The target is DNA damage-inducible protein DinB.

Target sequence: MYRSINDFLADWKYESEGTAKVFSVVTSETSKEKIHENVRSLQRLAWHLTQTITEMGTRAGLLEQDTLEHEPAPESIDALIEVYNNYSTLLSRAVHLKWTDSSLSEKVPMYGEAWEKGKILRVLASHQSHHRGQMTVIMRMLGLPVPGIYGPSKEEWVEMGMPAMD

Starting minibinder sequence: GLAEIEAKLAELEELLVELEEAAEEGDEKEEKALIDELFDIIVEVQELIEEEDDGDEEKLAEYEEEAEEIRMEVIMIAPDHLQFFNN

Predicted complex (target, then binder):
């Protein structure tokens, strides 16, 4: 749970840049591929991550309107990344301008529960990481390289002249 | 008290019917308004249950379970407005 706006803003920058890096590896040939009927495609997951920024941001009172509700995913991954970067920036700016460290213990109704603002920010960041993890597994199954997020990826170890590790 | 909790749970059930009808008709504005109202009342029920800390524990547990079931029904009826739950 966040108790410092600046701690969230630093984490969000790191996490959202990592997420955009994962999105950038997706190709037009793989973006809509479904590896299983019950597994969302990379495009669907990337758009889901983008839409939840505006959904949670609006329900928390940070954004005025959920502008991405019911909007289809952009046709290209490059356009999707631009939308993602725009709304991740708008979210961080809204938090910076509207919330303070002292307000993070204030409760807001979220999804039929009362969440502290610091919890809303933690859940948003965790939800991003959760679905990003789903994407990296799908990427490996489709033969795409996976970029390192919290350290080198298998591909990056090999580039460094090391054996590929699990 | 308990009577107030029961009255709010009954109100939630009526609003669920309205939400189902709005969803079938594709009335997105009504859907959003009903979701917000349902969620607000669910929070009120949870607060009332907490205030009854010296009451009938079994009965209060039943109310809490009922409120959670209604909350899950809202999520299932209107998934397009609540994509956060699409795991």
């Amino acid at each position: 749970m966040y108790r410092s706006i600046n701690d969230f803003l630093a984490d969000w920058k790191y996490e959202s840049e990592g997420t955009a890096k994962v999105f950038s590896v997706v190709t037009s040939e793989t973006s809509k591929e479904k590896i299983h009927e019950n597994v969302r495609s990379l495009q669907r997951l990337a758009w889901h991550l983008t839409q939840t920024i505006t959904e949670m941001g609006t329900r928390a009172g940070l954004l005025e309107q959920d502008t991405l509700e019911h909007e289809p995913a952009p046709e290209s991954i490059d356009a999707l990344i631009e939308v993602y970067n725009n709304y991740s920036t708008l979210l961080s700016r809204a938090v910076h301008l509207k919330w303070t460290d002292s307000s993070l213990s204030e409760k807001v109704p979220m999804y039929g529960e009362a969440w502290e603002k610091g919890k809303i920010l933690r859940v948003l960041a965790s939800h991003q990481s959760h679905h990003r993890g789903q994407m990296t597994v799908i990427m490996r199954m489709l033969g795409l390289p996976v970029p390192g997020i919290y350290g080198p990826s298998k591909e990056e170890w090999v580039e460094m002249g090391m054996p590929a590790m699990d | 008290g308990l009577a107030e909790i029961e009255a709010k749970l009954a109100e939630l059930e009526e609003l669920l019917v309205e939400l189902e009808e709005a969803a079938e008709e594709g009335d997105e504005k009504e859907e959003k308004a009903l979701i917000d109202e349902l969620f607000d009342i669910i929070v009120e029920v949870q607060e009332l249950i907490e205030e009854e800390d010296d009451g009938d524990e079994e009965k209060l547990a039943e109310y809490e379970e009922e409120a959670e079931e209604i909350r899950m029904e809202v999520i299932m009826i209107a998934p397009d407005h609540l994509q956060f739950f699409n795991n």

All structures and binding outcomes here are computed predictions, and none has been measured in an experiment.

What happens when E28L puts a leucine in place of a glutamate in the binder's second helix?

Prediction: The mutant is expected to be a stronger binder, and it becomes the template, the design on which further substitutions are made. Both the old and the new side chain rest against H70 in a target loop. Since the partner is unchanged, the gain plausibly comes from offering the histidine ring a nonpolar surface, with no carboxylate to pull away from water.

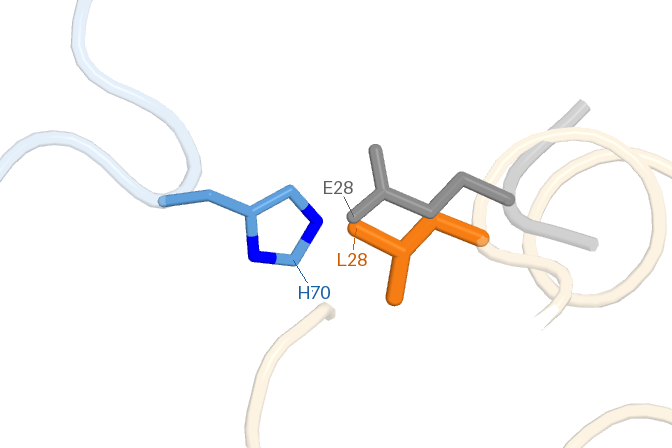
E28L beside target H70, with the old side chain in gray, the new one in orange and the target residue in blue. Each close-up shows one of several predicted models, with close polar atoms joined by dashes; the description keeps to bonds found in a majority of the models.

How does the binder respond to F39Y, which adds a hydroxyl to a ring in the second helix?

Prediction: It is a far poorer predicted binder, so F39 stays. The phenylalanine lies against Y111 and G112 in a target loop. With tyrosine, the binder cannot be placed on the target with any certainty, leaving no new contacts to compare. One possibility is that the site has no room or polar partner for a hydroxyl.

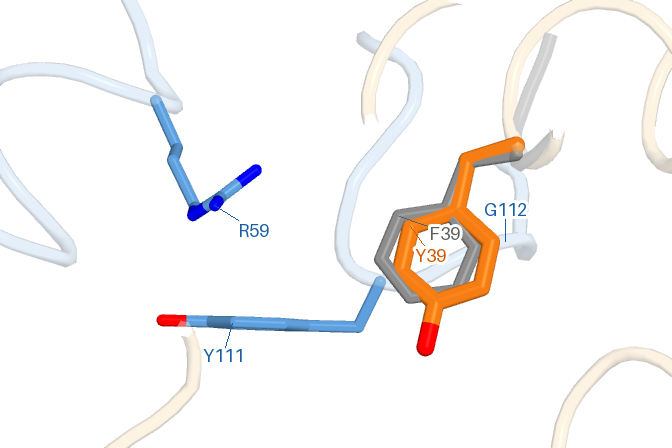
F39Y with target R59, Y111 and G112.

What does D36Q do, exchanging an acid in the second helix for a neutral amide?

Prediction: A weaker binder is expected, and the template keeps D36. The aspartate forms a salt bridge with target R59, whereas glutamine only grazes that arginine. Binder H81 picks up a backbone hydrogen bond to R59, but this apparently does not make up for the lost pairing of charges.

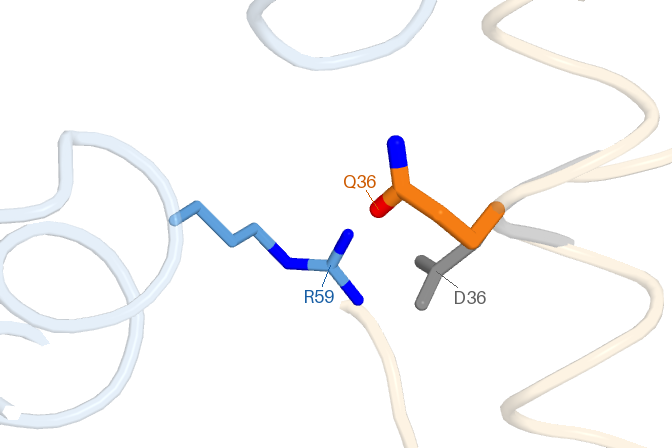
D36Q next to target R59.

Does D80E, a one-carbon extension of an acid in the binder's C-terminal loop, make a difference?

Prediction: Binding is expected to be about the same, and the substitution is not kept. Aspartate and glutamate both just brush target H70, so neither the charge nor the contact changes much.

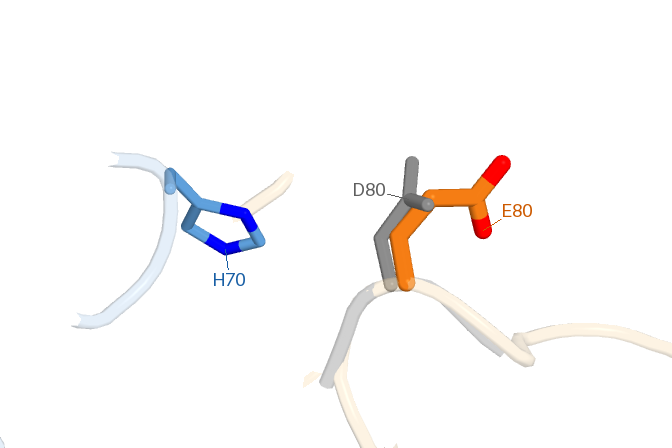
D80E near target H70.

What follows from Q83L, further along the same loop?

Prediction: This mutant is a better predicted binder and becomes the template. Q83 holds target E55 through a backbone hydrogen bond. Leucine keeps that bond and also settles against Q51 in a target helix, while binder N87 gains a backbone hydrogen bond to target Q134. A residue that binds through its main chain can leave its side chain free for other work, and the added packing is a likely source of the gain.

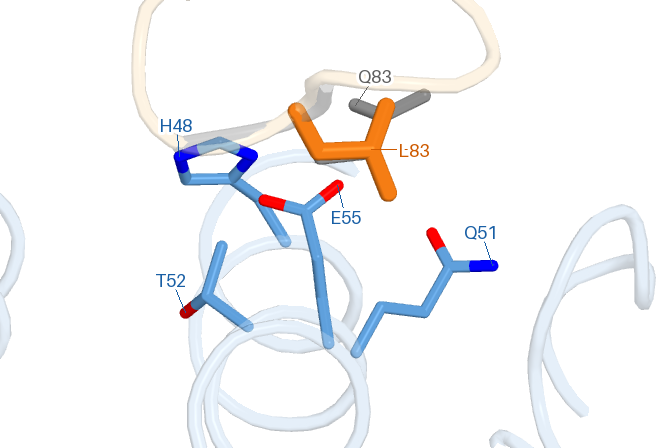
Q83L among target H48, Q51, T52 and E55.

How does L82F, an aromatic ring at the neighboring position, fare?

Prediction: It is expected to be a weaker binder, and L82 remains. Leucine contacts target Y111, and phenylalanine reaches both Y111 and R59. Binder H81 gains a backbone hydrogen bond to R59, but the salt bridge from binder D36 to R59 disappears. So do the packing of binder K32 against target E69 and the bond from binder N87 to target Q134. The larger ring seems to win its extra contact by disturbing the arrangement around the arginine.

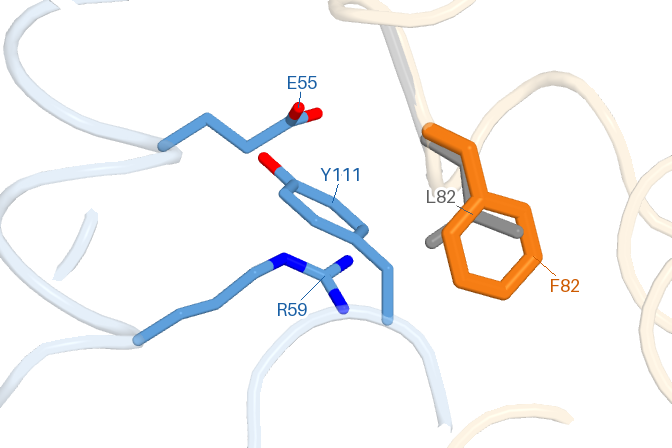
L82F with target E55, R59 and Y111.

What does D80E do now that the template carries L83?

Prediction: Predicted binding is again essentially unchanged, and D80 stays. This time glutamate lies more fully against target H70, and binder N86 adds a backbone hydrogen bond to target H131. Neither addition brings a clear benefit.

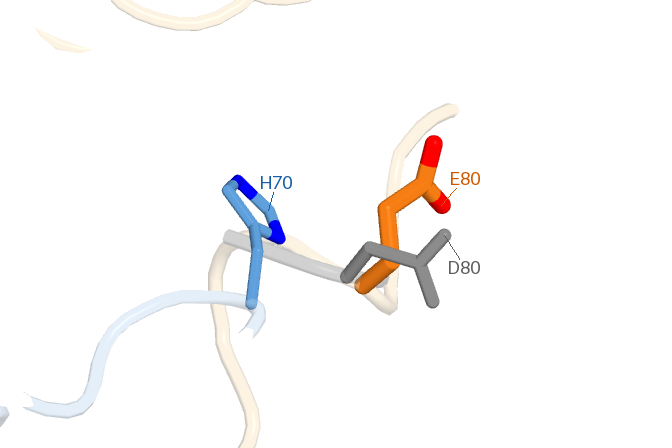
D80E and target H70.

What is the effect of H81F, which trades a polar ring in the binder's loop for a nonpolar one?

Prediction: The mutant is a comparable predicted binder and is not carried forward. Histidine hydrogen bonds to target E69 and leans on target H70. Phenylalanine cannot make that bond but lies against both residues. Elsewhere, binder L82 gains a backbone hydrogen bond to target E55, and binder Q46 loses one to the backbone of target G112. The gains and losses may roughly cancel.

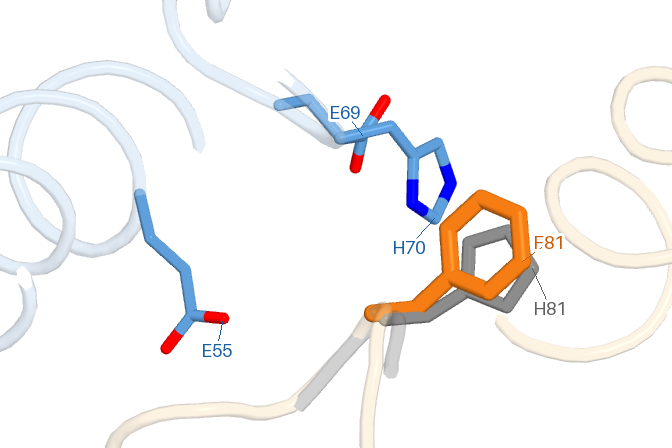
H81F with target E55, E69 and H70.

What comes of K32L, which removes a positive charge from the second helix?

Prediction: The result is a poorer predicted binder, so the template retains K32. Lysine both lies along target E69 and forms a salt bridge with it, and leucine preserves only the packing. The L82 bond appears and the Q46 bond vanishes, just as in the neutral H81F mutant, which points to the missing salt bridge as the probable cost.

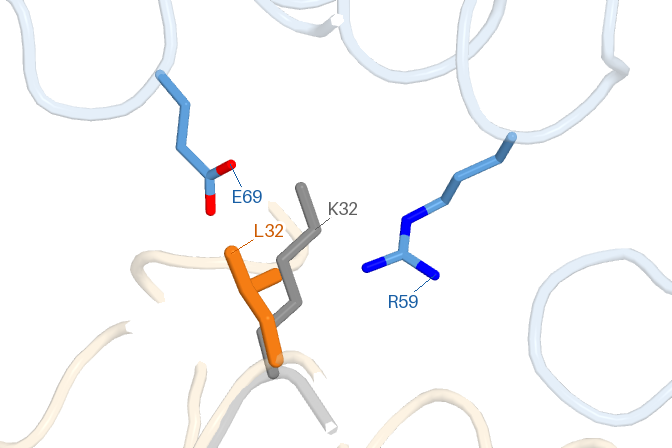
K32L with target R59 and E69.

How does F39Y behave on the current template?

Prediction: Once more it is expected to be a much weaker binder, and it is dropped. Here tyrosine contacts target Y111 and G112 as phenylalanine does, and binder H81 and L82 even gain backbone hydrogen bonds to target R59 and E55, respectively. These contacts do not explain the large loss, though partly burying a hydroxyl could be costly.

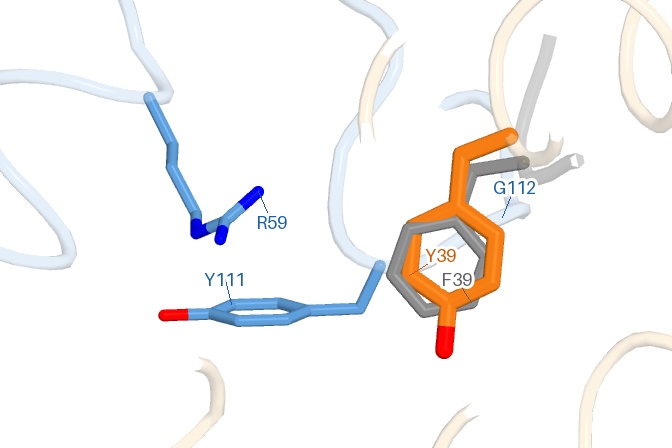
F39Y alongside target R59, Y111 and G112.

What about N86Q, which lengthens an amide side chain near the binder's C terminus?

Prediction: A stronger binder is expected, and Q86 joins the template. N86 makes backbone hydrogen bonds to target R40 and H48. Glutamine retains both and adds one to target H131. Because these are backbone bonds, the longer side chain may help indirectly, by changing how the end of the chain sits.

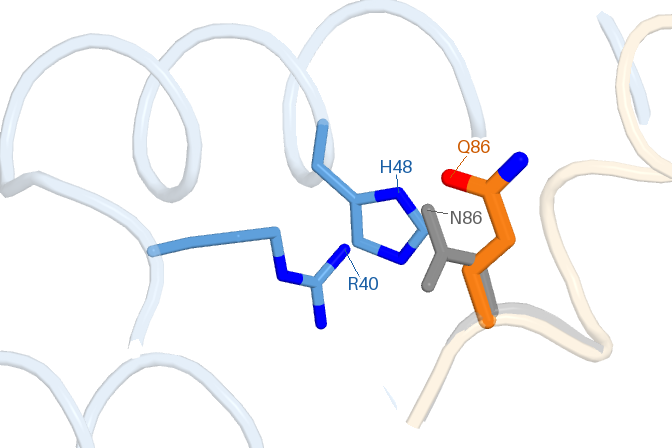
N86Q beside target R40 and H48.

With Q86 in place, what does L82F give?

Prediction: It again gives a poorer predicted binder, and leucine is kept. As before, the ring adds target R59 to its contact with Y111, and binder H81 gains a backbone bond to R59. Binder D36 loses its salt bridge to R59, and binder K32 its packing against target E69. The repeat supports the idea that this ring competes with a useful charge pair.

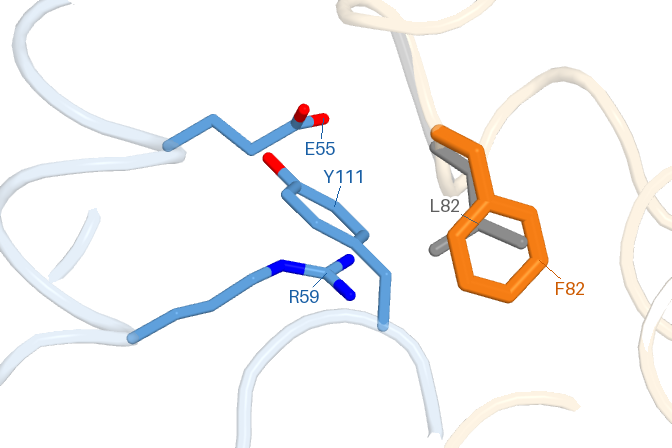
L82F alongside target E55, R59 and Y111.

Does E20R, a charge reversal in the binder's first helix, matter?

Prediction: The mutant is expected to bind about as well as the template, which stays as it is. Neither side chain has a lasting contact with the target, so even a drastic chemical change here seems to go unnoticed at the interface.

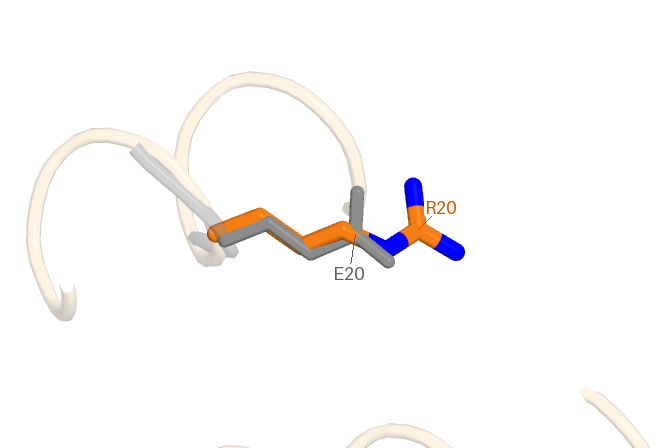
E20R, with no target residue near enough to be drawn.

What happens with F39I, which replaces the ring with a branched aliphatic side chain?

Prediction: This is a far poorer predicted binder, and F39 stays. Isoleucine still touches target Y111 but no longer covers G112, and binder K32 ends up near the like charge of target R59. Glycine leaves its backbone exposed, a good surface for a flat ring. Taken with F39Y, this suggests that the position needs a side chain that is both flat and nonpolar.

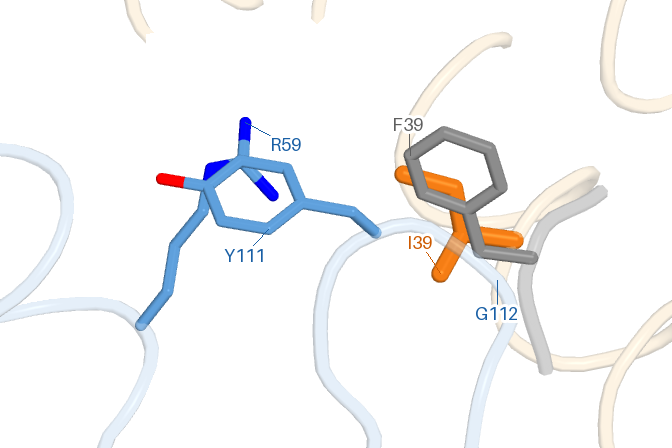
F39I with target R59, Y111 and G112.

How does the combination K32G/D36E/F84Q/N87L fare?

Prediction: It is expected to be a much weaker binder, and none of the four is kept. Binder F84 nestles among target M56, Y111, W115, V123 and H127, a largely hydrophobic pocket. Glutamine loses M56 and W115, along with the backbone bond to target E55. G32 gives up the salt bridge to target E69, and E36, though still acidic, only skims target R59. L87 keeps the backbone bond that N87 makes to target R40.

The loop also rearranges: binder L83 gains packing and a backbone bond at target H48, while binder Q86 trades its backbone bonds to R40 and H48 for a different hydrogen bond to R40. A polar group in the pocket and two lost salt bridges are all plausible causes, but their shares cannot be separated.

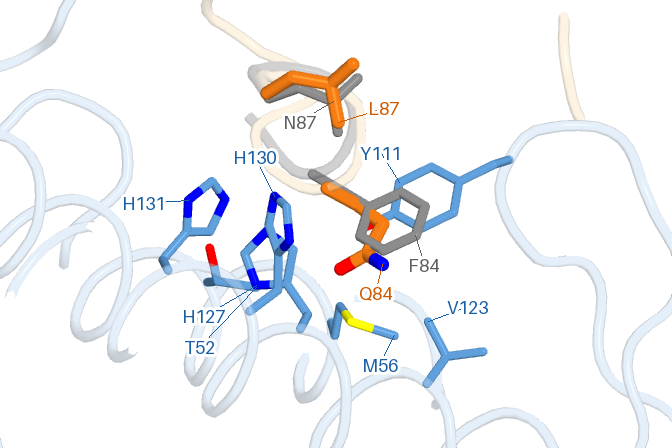
F84Q and N87L with target residues including M56, Y111, V123 and H127.

What results from I35L/H81D/F84L/N87M?

Prediction: The mutant is a far poorer predicted binder, and the template is unchanged. L84 leaves the pocket that F84 fills, instead touching target T52 and making backbone bonds to target H48 and H127. H81 had been bonded to and resting on target H70, whereas D81 pairs with target R44. M87 lies against target H130 in place of the bond to R40, and L35 loses the faint contact of I35 with target R59.

Binder K29 and K32 now reach target H70, and K32 pairs with target E55. However, binder R71 and L82 let go of target Y111, and binder L83 of target Q51. The loop appears to have slipped out of its seat. No single substitution can be blamed, although this mutant and the previous one both remove F84.

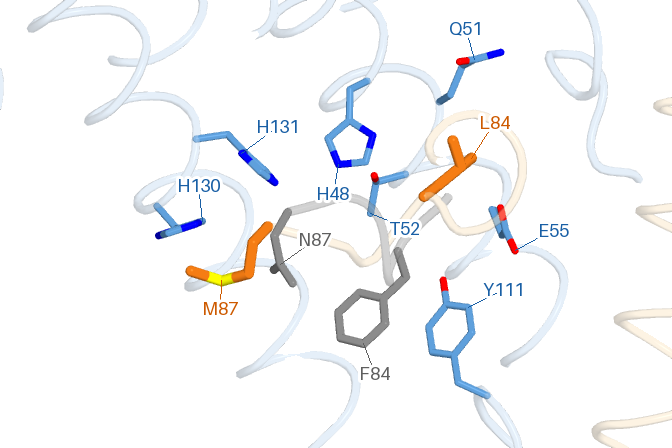
F84L and N87M with target residues including H48, T52, Y111 and H130.

What does E25A/I42L/E51N/H81F do?

Prediction: It is expected to be a stronger binder, and all four substitutions enter the template. Binder positions 25 and 51, in the first and second helices, have no persistent target contact before or after. L42 rests on target G112 as I42 does. F81 gives up the histidine's hydrogen bond to target H70 but lies against both E69 and H70, and binder L82 gains a backbone bond to target E55. H81F alone was neutral on an earlier template, so the gain may reflect the other substitutions or the changed context; the contacts do not settle which.

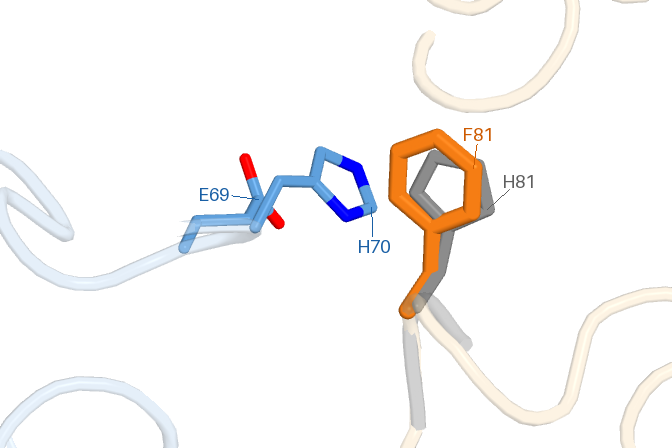
H81F beside target E69 and H70.

The best design overall carries E25A/E28L/I42L/E51N/H81F/Q83L/N86Q. It is a far better predicted binder than the starting design, and its interface is modelled with confidence.

Final sequence: GLAEIEAKLAELEELLVELEEAAEAGDLKEEKALIDELFDILVEVQELIENEDDGDEEKLAEYEEEAEEIRMEVIMIAPDFLLFFQN

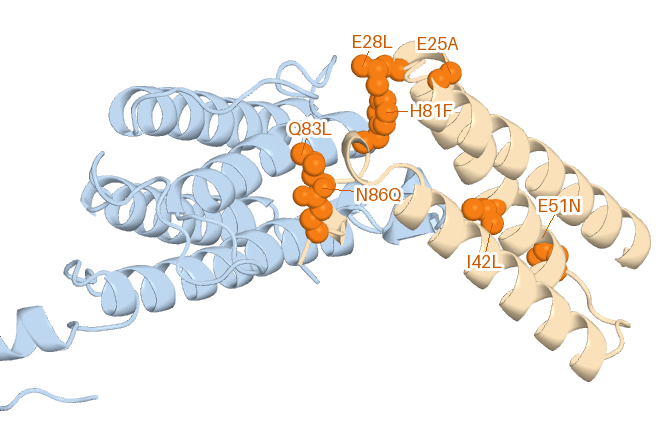
The final complex, with the target in pale blue, the binder in pale orange and the side chains that differ from the start as orange spheres.

The predictions favor a binder that grips DinB with its second helix and C-terminal loop. On the helix, they favor phenylalanine at 39 over target Y111 and G112, with lysine at 32 and aspartate at 36 to pair with target E69 and R59. Leucine is preferred to glutamate at 28, although its H70 contact is not evident in the final model. Binder L42, V43 and R71 also cover the target's Y111 to E113 stretch, but their individual importance is untested.

In the loop, the favored pattern is F84 in the hydrophobic pocket, leucines at 82 and 83 against target Y111 and Q51, and glutamine at 86, with backbone hydrogen bonds to target E55, R40 and H131. Position 81 accepts histidine or phenylalanine, and 80 takes either acid. The predictions argue against tyrosine or isoleucine at 39, neutral replacements at 32 or 36, and phenylalanine at 82. Replacing F84 also looks risky, though that evidence comes only from combined substitutions.